# Substitutions in a minibinder against a Corynebacterium AraC effector-binding domain

The surface our binder covers is a short helical stretch, an adjoining loop rich in glycine and proline, and a second loop bearing acidic side chains. It belongs to an AraC effector-binding domain-containing protein from Corynebacterium.

Here is the target: MYLLNPPVTEPEILTVNEIPTVVAVFDNHPMNDMPAAFDQTYQVLFPTLGAKGIAPIGPGFALYTSEPTDTVSFEVGIPVSQPLEGDVSAANGIVLKNSVVPAGKIARISHIGSFDGLSQAWGSFVEALESAGHEIDMPCWEVYVTEPSPDMDPATLQTDLYVLLK

And here is our starting binder, 80 residues long: SLIDFVKENAGSKEELKKVLPVIMELKYQGDLKLVYQLLIPLFKEGDEVRKNFVDVMKENLTKEEYQEVRFIARGAYKAK

The predicted pose of the binder on its target:
């Protein structure tokens, strides 16, 4: 499970296998409403996995299928030990579905610090890859290695950034 | 019942050391629904109980075992 690899401060290139996930899918979602999408998804995800006897096998993540503008298309979810037996509609309107983190050639880097630094970390990461001659594809994904919670120091948060390469 | 056993042993790290082998056995046997059914009421006893159980896992499991079970424990805590 490469999502659990140690942090790296410089871009690292890997060839990786596909990872099964359970997610909520958001198409053309308003960028200013991203926190609600995350909160609503995780509110029902863990109770659903518990009720189905499905183990999380890695951290929570967001996977982006479009470049952000005023809207963004993305998935919010978690890697799982086994798939759902079908879509699960939750009371809050979220639909949980089987999905994957794709196989292929990827680049990764680790961001250590608060979420306020993520935008700059993405910009620097993409710039470094393009300057090195890599061609970036979609999707890209963020992996929240450190669980965000009230009992943690934000300066120690680890968020790993991934891009699919051509 | 196993639920009563877990709740009765939630008071300290020493008591939680008796709970951990039961959780690990059920996990390795694939009884994940029962693992959740035990961990959810355990973590409802309070945030101190959750913190103590995380410490017991770190102190008594191999690094590999801890990496596997910590995501299940997080799931139970979030599901409570």
């Amino acid at each position: 499970m490469y999502l659990l690899n140690p942090p790296v401060t410089e871009p690292e290139i890997l060839t990786v296998n596909e990872i099964p996930t359970v997610v909520a899918v958001f198409d053309n979602h308003p960028m200013n409403d991203m926190p609600a999408a995350f909160d609503q998804t995780y509110q029902v995800l863990f109770p659903t996995l518990g009720a189905k006897g499905i183990a999380p096998i890695g951290p929570g993540f967001a996977l982006y299928t479009s470049e952000p503008t005023d809207t963004v298309s993305f998935e919010v979810g978690i890697p799982v030990s086994q798939p759902l037996e079908g879509d699960v509609s939750a009371a809050n309107g979220i639909v949980l579905k089987n999905s994957v983190v794709p196989a292929g050639k990827i680049a990764r880097i680790s961001h250590i610090g608060s979420f306020d630094g993520l935008s700059q970390a993405w910009g620097s990461f993409v710039e470094a890859l393009e300057s090195a001659g890599h061609e970036i594809d979609m999707p890209c994904w963020e992996v929240y290695v450190t669980e965000p919670s009230p009992d943690m120091d934000p300066a120690t948060l680890q968020t790993d950034l991934y891009v699919l390469l051509k | 019942s196993l639920i009563d056993f877990v709740k009765e042993n939630a008071g300290s790290k020493e008591e939680l050391k008796k709970v951990l082998p039961v959780i690990m056995e059920l996990k390795y046997q694939g009884d994940l629904k029962l693992v959740y059914q035990l961990l959810i009421p355990l973590f409802k006893e309070g945030d101190e109980v959750r913190k103590n159980f995380v410490d017991v896992m770190k102190e008594n499991l191999t690094k590999e075992e801890y990496q596997e079970v910590r995501f299940i424990a997080r799931g139970a805590y979030k599901a409570k």

Every structure and outcome we discuss is computed, not measured at the bench. Each step makes substitutions in the parent sequence, the best binder so far, and is judged against it.

## 1. R70G+R74K

With R70G+R74K, predicted affinity falls sharply. In the binder's fifth helix, Arg70 grazes target Leu4, and Arg74 forms a salt bridge with target Glu147. The variant has no reliable placement. Glycine may weaken the helix, but we cannot separate the two substitutions.

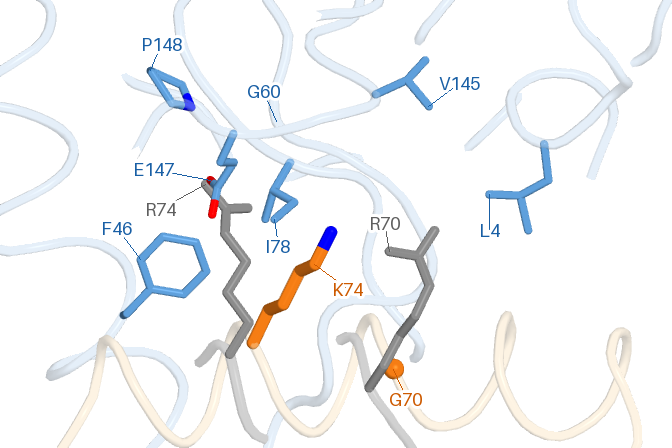
R70G+R74K near target Leu4 and Glu147, with old side chains gray, new ones orange and target residues blue. Each close-up shows one of several predicted models, with close polar atoms joined by dashes; the discussion ignores those that don't recur across predictions.

## 2. K51P

K51P is expected to make a much worse binder. Lys51 only brushes target Asp151, yet the variant cannot be docked convincingly. Proline lacks a backbone amide hydrogen, so it plausibly disrupts the binder's fourth helix.

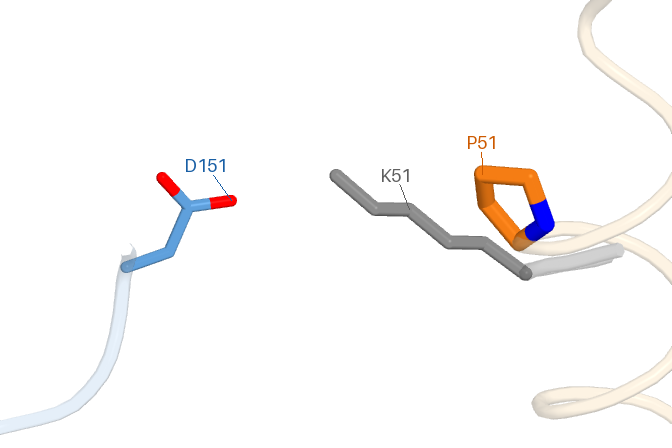
K51P beside target Asp151.

## 3. Y36F+K78Y

Upon Y36F+K78Y, the complex is predicted to form about as readily. In helix three, Phe36 gives up tyrosine's hydrogen bond to the target's Ile54 backbone but packs more broadly, from Leu49 to Pro56. In helix five, Tyr78 stays against target Phe46 and trades a salt bridge to Glu147 for a hydrogen bond. Gains and losses may cancel, and we keep the parent.

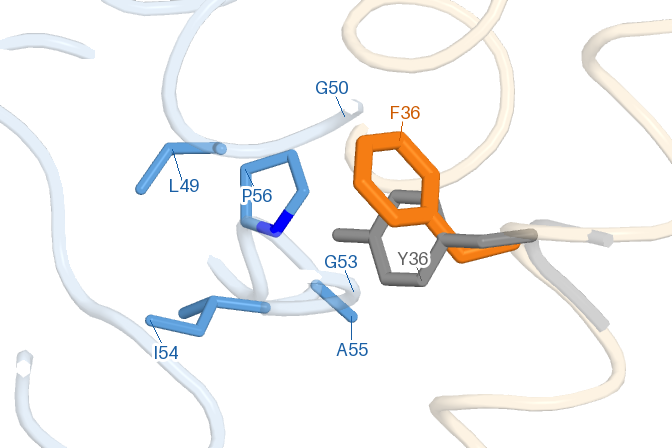
Y36F near target Gly50 and Ile54, with the old binder laid onto the new pose.

## 4. E15D

As a result of E15D, predicted affinity is neither gained nor lost. Neither acid at this position in helix two makes lasting contact with the target. The parent stays.

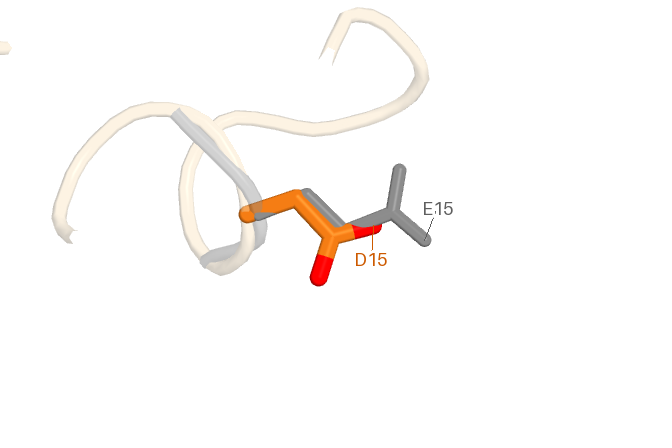
E15D, with no target residue close enough to draw.

## 5. F71T+K78R

F71T+K78R: a worse binder, as modelled. In helix five, Phe71 covers target Leu4 and Pro56 through Pro59, while Lys78 meets Phe46 and Glu147. The variant's position is uncertain. Arginine keeps the charge, so I suspect the missing ring, though the substitutions come together.

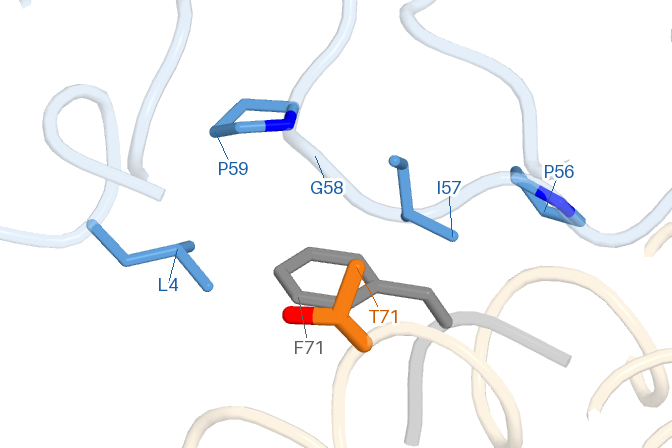
F71T beside target Leu4 and Pro56 through Pro59.

## 6. F71H

With F71H, computed affinity falls. Histidine still reaches target Leu4, Gly58 and Pro59 but loses Pro56 and Ile57, and the binder's third helix sheds contacts too. This patch seems to prefer a larger, less polar ring.

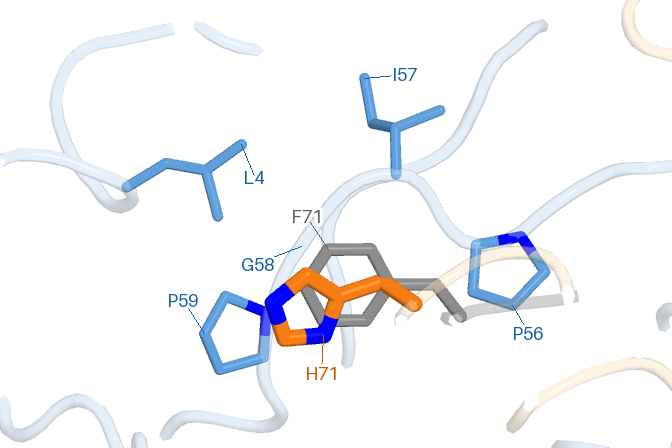
F71H beside target Leu4, Gly58 and Pro59.

## 7. Y36I

Y36I is predicted to give a far poorer binder. Tyr36 lies on target Gly50 and hydrogen-bonds to the Ile54 backbone, whereas isoleucine yields no dependable complex. Glycine leaves backbone exposed, which a flat ring probably covers better than a branched side chain.

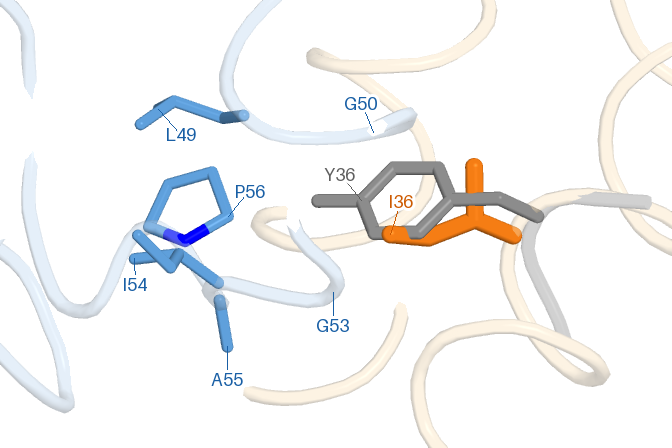
Y36I near target Gly50 and Ile54, with the variant laid onto the earlier pose.

## 8. R50I+A79N

Upon R50I+A79N, the modelled complex forms less readily. Arg50, in helix four, pairs with target Glu147, and Ala79, in helix five, nestles against target Phe46 and Pro47. The variant finds no clear orientation. Either the lost charge or a polar amide on that nonpolar patch could be responsible.

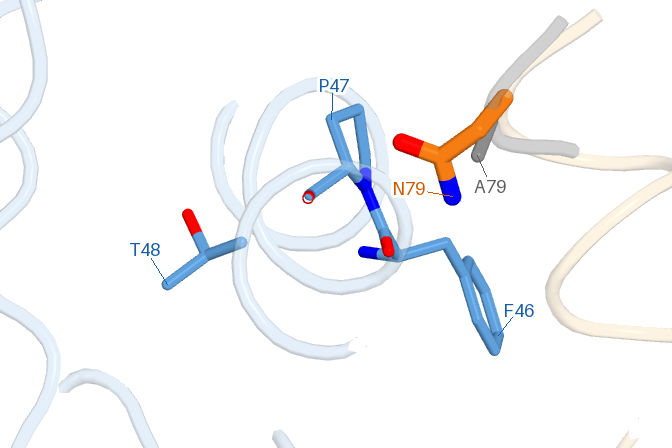
A79N near target Phe46 and Pro47, with the variant laid onto the earlier pose.

## 9. Y36W+R74Q

As a result of Y36W+R74Q, a great deal of predicted affinity is gained. Trp36 retains the hydrogen bond to the target's Ile54 backbone and spreads beyond Gly50 onto Phe46, Leu49 and Pro56. Gln74 still touches target Glu147, without the salt bridge. The broader ring is an appealing explanation, though this step does not isolate it. Both substitutions enter the parent sequence.

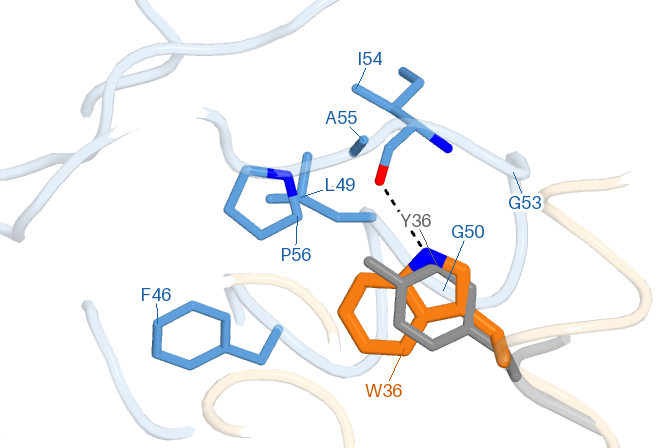
Y36W among target Phe46, Leu49, Gly50, Ile54 and Pro56.

## 10. R50Y

R50Y: a better binder, by prediction. Tyr50 abandons the salt bridge to target Glu147 and just skims Pro148. But binder Arg70 now pairs with Glu147, binder Tyr66 hydrogen-bonds to it, and binder Gln74 moves onto Pro148. The benefit may come from that rearrangement. We carry Tyr50 forward.

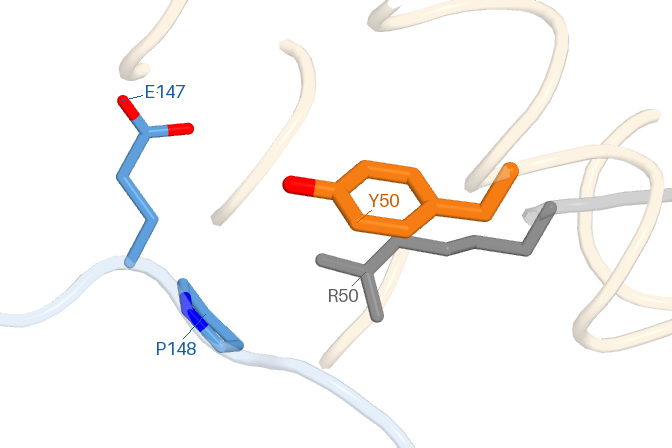
R50Y near target Glu147 and Pro148.

## 11. L32V+W36F

With L32V+W36F, predicted affinity drops steeply. The binder shifts, and in helix three Val32 leaves target Gly53, making only glancing contacts with Ala55, Ile57 and Ser81. Phe36 loses target Phe46 and the Ile54 hydrogen bond. This pair alone cannot tell us which substitution matters.

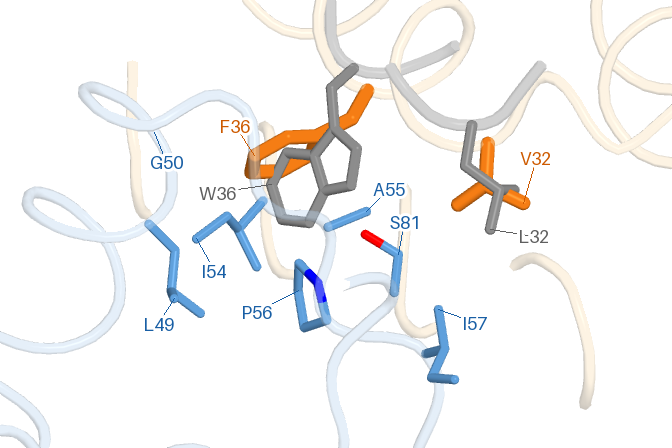
L32V+W36F near target Gly50, Ala55 and Ile57, with the old binder laid onto the new pose.

## 12. W36F

W36F alone is expected to make a much weaker binder. Again the target's Phe46 contact and Ile54 hydrogen bond vanish, so losing tryptophan suffices to explain step 11. Phenylalanine is tolerated in step 3, but there it replaces tyrosine, alongside another substitution. Tryptophan's extra reach, combined with its hydrogen bond, seems to be the advantage.

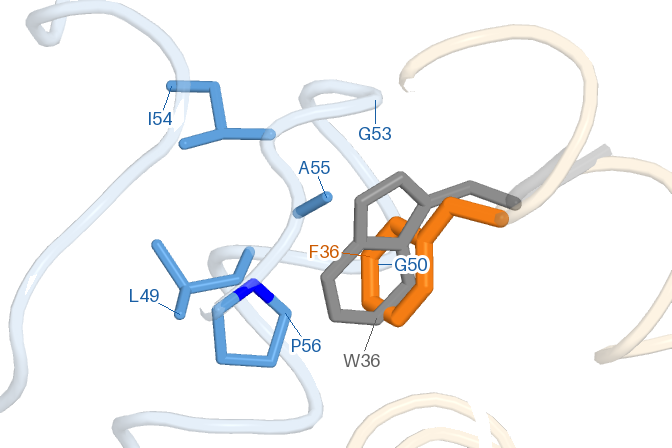
W36F near target Gly50, Ile54 and Pro56, with the old binder laid onto the new pose.

## 13. R70K

Upon R70K, the complex is predicted to form far less readily. Arg70 bridges to target Glu147, while lysine holds no steady contact. Charge alone appears insufficient, perhaps because the site needs arginine's length and forked tip.

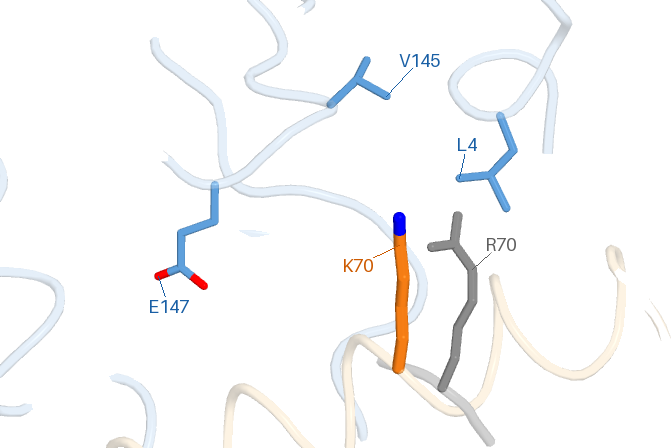
R70K near target Leu4, Val145 and Glu147.

## 14. D47E+F71A

As a result of D47E+F71A, much of the computed affinity is lost. In helix four, Glu47 loosens the contact aspartate makes with target Pro150. Ala71 keeps only target Pro56 out of phenylalanine's whole patch. Step 6 makes the missing ring the likelier cause, though Glu47 may contribute.

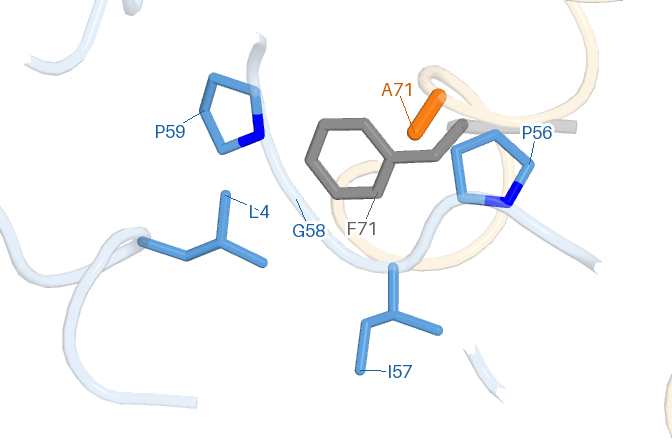
F71A beside target Leu4 and Pro56 through Pro59.

## 15. L32V+K78M

L32V+K78M: a better binder, the predictions say. With Trp36 present, Val32 keeps target Gly53 and adds Ala55, while binder Lys33 gains a hydrogen bond to the target's Ala51 backbone. Met78 leaves target Pro148 but stays on Phe46, which may suit an uncharged neighbor. We keep both, unable to divide the credit.

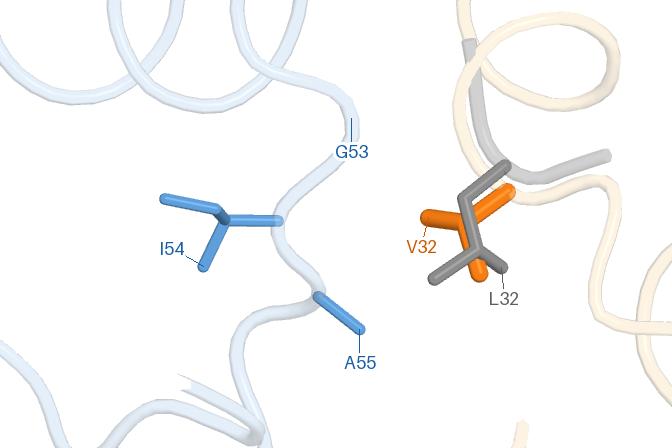
L32V beside target Gly53, Ile54 and Ala55.

## What this target wants

Our best design carries L32V+Y36W+R50Y+R74Q+K78M and is predicted to bind far better than the start, with a confidently modelled interface.

Its sequence is: SLIDFVKENAGSKEELKKVLPVIMELKYQGDVKLVWQLLIPLFKEGDEVYKNFVDVMKENLTKEEYQEVRFIAQGAYMAK

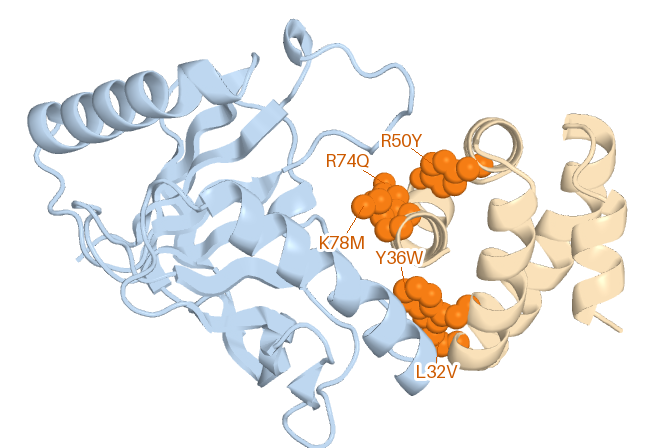
The final complex, with the target pale blue, the binder pale orange and side chains that differ from the start as orange spheres.

The predictions favor two aromatic anchors on the binder. Tryptophan at 36 covers the target's helix around Gly50 and hydrogen-bonds to the Ile54 backbone, while phenylalanine at 71 spans target Leu4 and Pro56 through Pro59. For target Glu147, they favor arginine at 70, supported by binder Tyr66 and Lys58, with tyrosine rather than arginine at 50.

More tentatively, they favor nonpolar binder residues at the edges: Val32 against target Gly53 and Ala55, and Met78 and Ala79 against target Phe46. They argue against shrinking either anchor, replacing Arg70 even with lysine, or putting proline into the binder's helix at 51.